The target is an ImmA/IrrE family metallo-endopeptidase from Micrococcaceae.

Target sequence: MEKLLKAAEDAGIRVLYGSLDGRNGVYYDDLRLIILEQSLTPEMERFTLAHELGHAHHGHRESTPANEMKADEFAAKSLVHEDEYQRAESISESPRFIAQELGLPVRAIEAYWRLKDVLPMATRVGAG

Starting minibinder sequence: NVDPKLLEAGAVLVKIYVRDPSPEIRRRQAELGDLVKEAAKPGTAITNEDLKQALEDFIDLVQ

Co-folded model of the target and the binder:
């Protein structure tokens, strides 16, 4: 959390907490403001803040499905550390298990997998 | 008409938690609530610029 709050501050983005009536977070681009649901668990608070910073990073003004996927990818890139991921994966390849081990929601692991699909194909070619 | 996203932000901000709020913060939050309600009315004289400035001033106050 401290690193993410520092990132928000460095980007000129204010972070407040309130009741969002079923949403975890929201980013208002015109106000450069993130509001987080005040009742989030620490795990969801961290992921949600990283997700909203993803909207800010991309300049999103609309909550389209594509924009949500990009915000999740930004959060996964920020929060999933490859060494911890590999250690969890060595025990079980289940995304639910890996998410539990890393203290992240499953959608963070799914977003991380999308990022890896964009990575270089060198290991596949090397195996053949 | 006033931007629905600014109205939504206002509705959320009037409900935010402020720990141990000063009398000024309590008053300003209540005044913001009145402004947002007025801005939501058909035919309102409140502009997007007026509402945005009031929202930014409140955000700065509670940071």
């Amino acid at each position: 959390m401290e690193k993410l709050l520092k990132a928000a501050e460095d980007a000129g983005i204010r972070v407040l907490y309130g009741s969002l009536d079923g949403r975890n977070g929201v980013y208002y681009d015109d106000l450069r403001l993130i509001i987080l649901e005040q009742s989030l668990t620490p795990e969801m608070e961290r992921f949600t803040l990283a997700h909203e910073l993803g909207h800010a990073h991309h300049g999103h003004r609309e909550s389209t499905p594509a924009n949500e996927m990009k915000a999740d990818e930004f959060a996964a890139k920020s929060l999933v550390h490859e060494d911890e991921y590999q250690r969890a994966e060595s025990i079980s390849e289940s995304p639910r298990f890996i998410a539990q081990e890393l203290g992240l929601p499953v959608r963070a692991i799914e977003a991380y997998w999308r990022l890896k699909d964009v990575l270089p194909m060198a290991t596949r070619v090397g195996a053949g | 008409n006033v931007d629905p996203k600014l109205l939504e932000a206002g509705a959320v901000l009037v409900k935010i938690y402020v720990r141990d709020p000063s009398p000024e913060i309590r008053r300003r939050q209540a005044e913001l609530g009145d402004l947002v309600k007025e801005a939501a009315k058909p035919g309102t004289a409140i502009t997007n610029e007026d509402l945005k400035q009031a929202l930014e001033d409140f955000i700065d106050l509670v940071q």

All structures and outcomes here come from computation, not from experiment.

## Round 1

Q: If I introduce A9D into the binder, does predicted binding go down?

A: Yes, it is predicted to drop sharply. A9, in the binder's first helix, rests against target Y28, whereas the aspartate variant cannot be placed reliably. A larger, charged group probably fits poorly against that ring. The starting design remains the template, the best design so far and the basis for the next replacement.

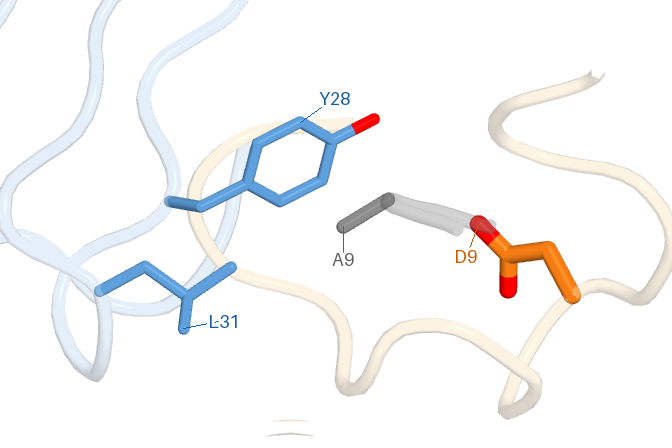
A9D is laid onto the earlier pose near target Y28 and L31, with the old side chain gray, the new one orange and target residues blue. Each close-up shows one of several predicted models, with close polar atoms joined by dashes; the text follows the consensus of the predictions, so the two can differ.

## Round 2

Q: How is modelled binding affected by E8L?

A: Very negatively, in the prediction. Binder E8 forms a salt bridge with target R23, and both hydrogen-bonds to and lies against target Y28. Leucine can make neither polar bond and only grazes the ring, which likely explains the loss despite a new salt bridge from binder K15 to target D21. The template keeps E8.

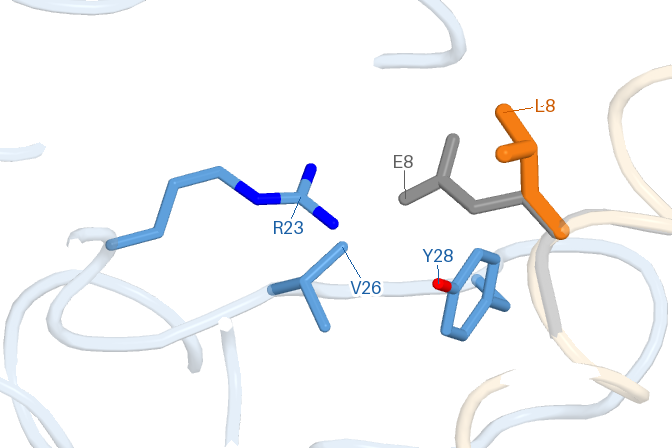
E8L is shown with target R23, V26 and Y28.

## Round 3

Q: Is I16V+E56R expected to make this binder stickier?

A: No, it is predicted to be about equally sticky. Both original residues only skim the target. In the variant, binder V16 settles against target L16, binder R56 hydrogen-bonds to the backbone of target D30, and binder K15 pairs with target D21. These added contacts bring no clear benefit, and neither replacement is kept.

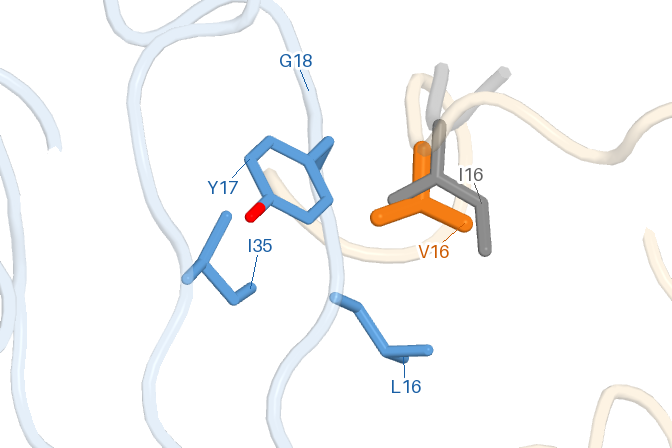
I16V is shown with target L16, Y17, G18 and I35.

## Round 4

Q: Would the modelled binder bind better or worse after Q63E?

A: Neither, predicted binding is similar. Q63, the binder's last residue, leans on target R14. Glutamate keeps that contact and adds a salt bridge, which may be worth little at a mobile, water-exposed chain end. The template is unchanged.

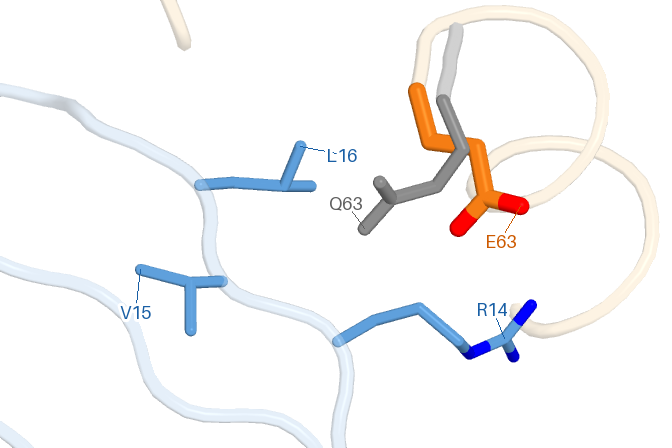
Q63E appears beside target R14, V15 and L16.

## Round 5

Q: Would I59D strengthen the binder's predicted grip?

A: No, it greatly weakens the computed grip. I59, in the binder's third helix, nestles among target R14, L16, L31 and L33. With aspartate, no dependable arrangement emerges, probably because burying a charge in this largely hydrophobic patch is costly. I59 stays.

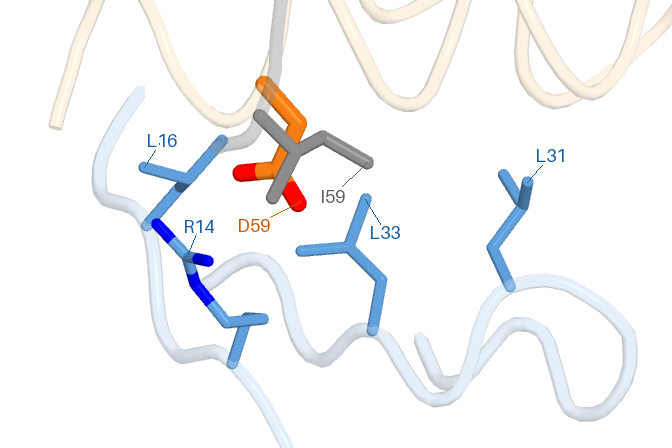
I59D is shown with target R14, L16, L31 and L33.

## Round 6

Q: Would the K52L+Q63M variant be expected to bind less well than the template?

A: No, it is predicted to bind about as well. Binder L52 sits against target L31, which lysine only brushed, and binder M63 reaches target L16 as well as R14. Binder K15 pairs with target D21, and binder E56 engages target R14 and L31, but binder L6 loses its contact with L31. The gains and loss may offset each other, and neither replacement is kept.

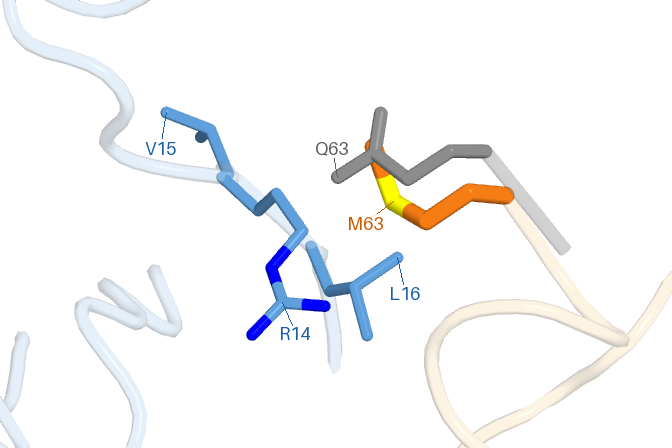
Q63M appears with target R14, V15 and L16.

## Round 7

Q: If I introduce E8I, does computed binding go down?

A: Yes, it is predicted to fall steeply. Isoleucine gives up the salt bridge to target R23 and the hydrogen bond to target Y28, and hardly reaches that ring. Together with E8L, this suggests that hydrophobic bulk cannot stand in for the acid here. The template stays as it is.

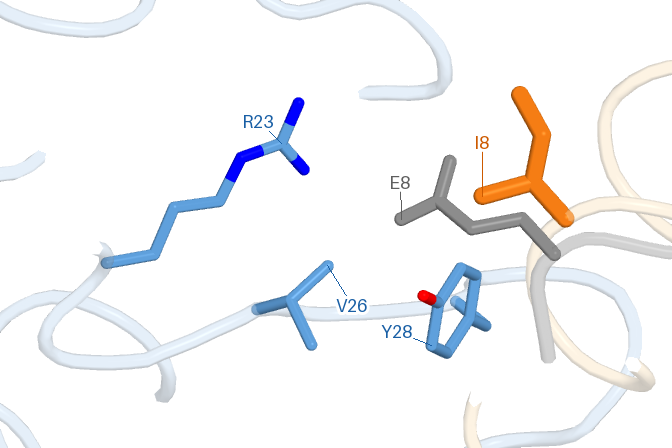
E8I is shown with target R23, V26 and Y28.

## Round 8

Q: How is predicted binding affected by L6K?

A: Negatively, by a wide computed margin. L6, in the binder's first helix, meets target L31, while the lysine variant has no convincing placement. Swapping a leucine-to-leucine contact for a charged side chain plausibly disrupts the hydrophobic surface there. The template keeps L6.

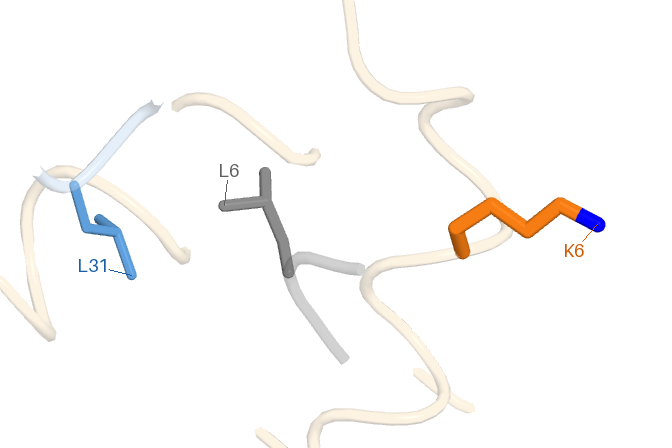
L6K is laid onto the earlier pose beside target L31.

## Round 9

Q: Does E8D make the modelled binder stickier?

A: Yes, it is predicted to be stickier. Aspartate preserves the salt bridge to target R23, along with the hydrogen bond and ring contact with target Y28. Binder K15 also pairs with target D21, though that happened in earlier variants without improvement. The shorter acid may fit more comfortably, but the contacts do not settle why. E8D enters the template.

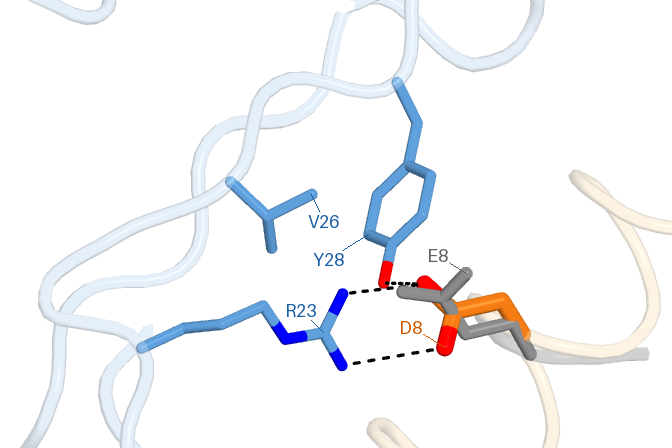
E8D is shown with target R23, V26 and Y28.

## Round 10

Q: Would predicted binding be better or worse after K52R+L55F?

A: Neither, it is expected to be similar. Arginine, like lysine, only skirts target D30 and L31, and phenylalanine takes over leucine's contact with L31. Binder E56 gains a salt bridge to target R14, but binder L13 loses target L33 and I35, and binder I59 loses target L31. The bulkier ring may displace its neighbours. Neither replacement is kept.

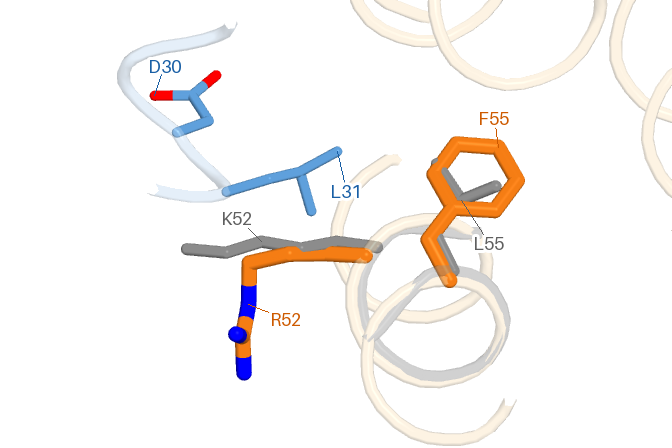
K52R+L55F appears beside target D30 and L31.

## Round 11

Q: Would L6N+L13A strengthen the modelled grip?

A: No, the predicted grip is far weaker. In the template, binder L6 lies near target L31, and binder L13 covers target L33 and I35. The variant cannot be positioned with any certainty. Lost hydrophobic surface is a likely cause, though the two replacements cannot be judged separately. Both leucines stay.

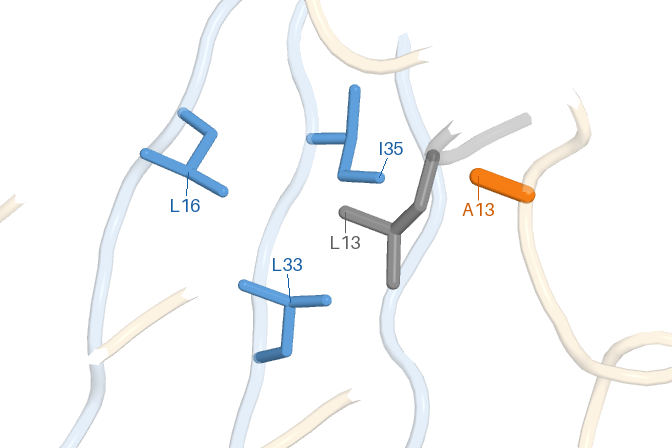
L13A is laid onto the earlier pose near target L16, L33 and I35.

## Round 12

Q: Would the K5R variant be predicted to bind less well than the template?

A: No, about as well in the model. Binder K5 hydrogen-bonds to the backbone of target R61 and lies along target E62. Arginine keeps the hydrogen bond but rests on R61 instead, where repulsion between positive charges may cancel any benefit. The template keeps K5.

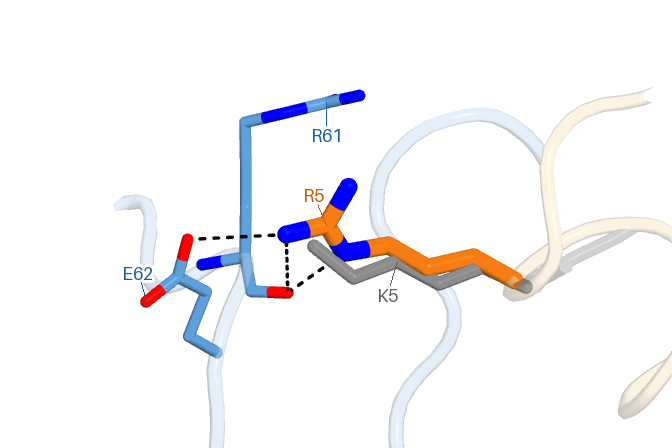
K5R is shown with target R61 and E62.

## Round 13

Q: If I introduce K5R+Y17F, does predicted binding go down?

A: No, it is computed to hold steady. Binder R5 again bonds to the backbone of target R61 while sitting near its like charge. Binder F17 keeps the backbone-to-backbone hydrogen bond with target Y17, which needs no side-chain hydroxyl. Neither replacement is carried forward.

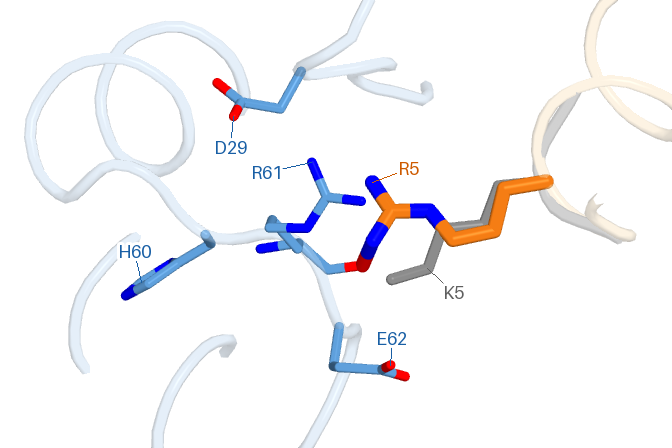
K5R appears with target D29, H60, R61 and E62.

## Round 14

Q: How is computed binding affected by I59A+Q63A?

A: Negatively, according to the prediction. In the template, binder I59 contacts target R14, L31 and L33, and binder Q63 also leans on R14. The alanines make only glancing contacts, so they probably leave this patch underfilled, although neither is tested alone. The template is unchanged.

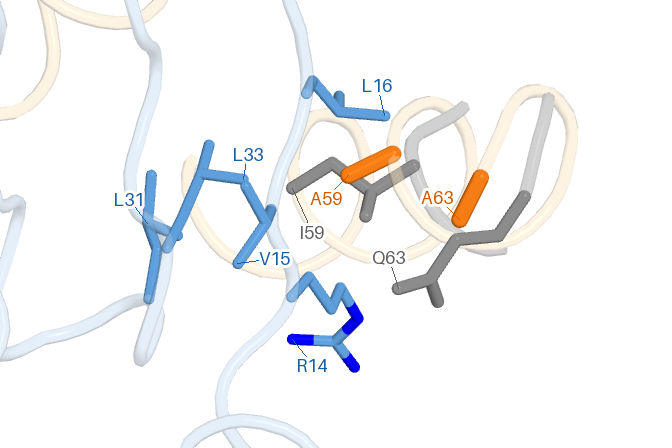
I59A+Q63A is shown with target R14, V15, L16, L31 and L33.

## Round 15

Q: Is Q29I+E56L expected to make the binder stickier?

A: Yes, stickier in the prediction. Position 29, in the binder's second helix, has no lasting target contact before or after. Binder L56 lies against target L31 as glutamate did, and binder K52 now rests on target D30. Leucine may suit L31 better while removing a negative charge near D30, but Q29I could contribute indirectly. Both replacements enter the template.

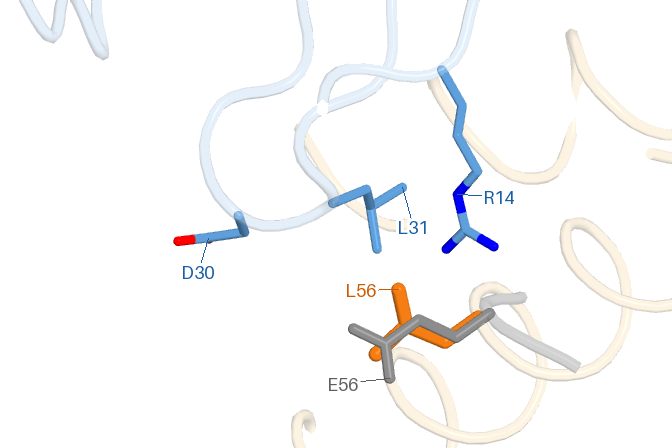
E56L appears with target R14, D30 and L31.

## Round 16

Q: Would the modelled binder bind better or worse after D3L+I16Y?

A: Worse, the prediction says. D3L removes a like charge near target D30, which binder V2 now touches. Binder Y16 presses on target L16 and Y17, which isoleucine only brushed. However, the backbone hydrogen bond between binder Y17 and target Y17 disappears, as do contacts from binder K52 to target D30 and binder I59 to target L31. The large ring may shift the loop, though its effect is not isolated. Neither replacement is kept.

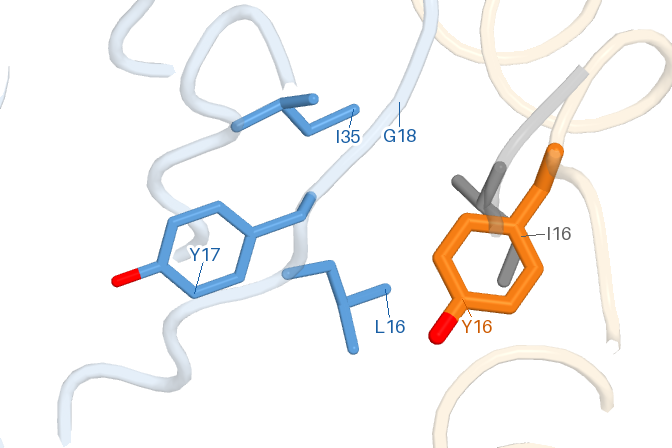
I16Y is shown with target L16, Y17, G18 and I35.

## Round 17

Q: Would K5A strengthen the predicted grip?

A: No, computed binding stays roughly where it was. In this template, binder K5 hydrogen-bonds to the backbone of target R61 and forms a salt bridge with target E62. Alanine loses both and just grazes target Y28, suggesting that those bonds add little overall. The template keeps K5.

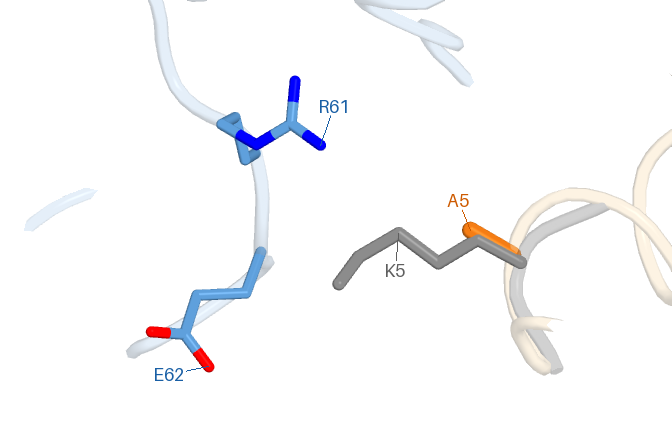
K5A appears beside target R61 and E62.

## Round 18

Q: Would the K37R variant be expected to bind less well than the template?

A: No, it is predicted to bind about as well. At this site in the binder's second helix, neither residue makes a persistent target contact, and the charge is conserved, so little change is unsurprising. The replacement is not kept.

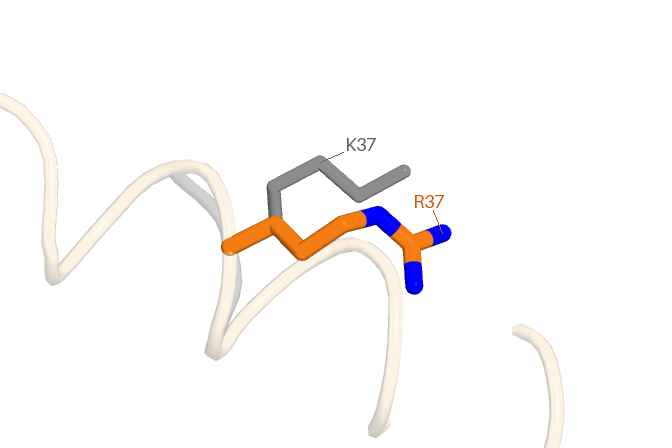
K37R is shown with no target residue close enough to draw.

## What the target wants

The best design is E8D+Q29I+E56L, predicted to bind far better than the start.

Final sequence: NVDPKLLDAGAVLVKIYVRDPSPEIRRRIAELGDLVKEAAKPGTAITNEDLKQALLDFIDLVQ

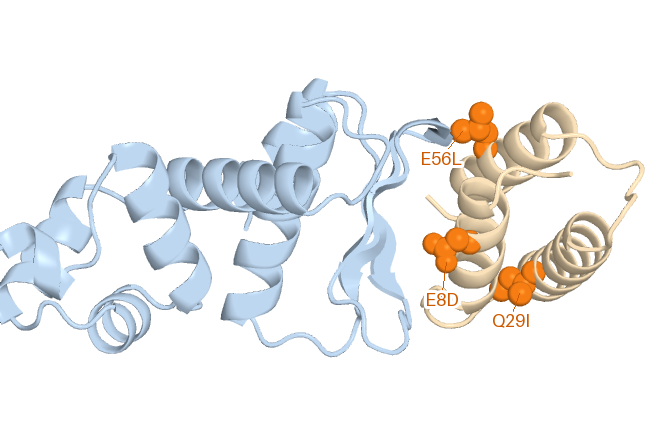
The final complex shows the target in pale blue and the binder in pale orange, with side chains that differ from the start as orange spheres.

The predictions favor an acid at binder position 8, preferably aspartate, to engage target R23 and Y28, with a small residue such as alanine beside it at position 9. They also favor a hydrophobic face across the first and third helices. Binder V12 and L13 cover target L20, L33 and I35, while binder L55, L56, I59 and V62 cover the patch formed by target R14, L16, L31 and L33. Leucine is also worth keeping at binder position 6, and the support for L56 comes only in company with I29. The backbone hydrogen bond from binder position 17 looks worth preserving, and either tyrosine or phenylalanine allows it.

Extra contacts from binder positions 52 and 63 bring no clear predicted gain in the replacements tried there, and positions 5 and 37 tolerate the changes tested. The predictions argue against aspartate at binder positions 9 or 59, lysine at 6 and hydrophobic replacements at 8. From paired replacements, they also suggest avoiding smaller side chains at 13 and 59 or a bulky ring at 16.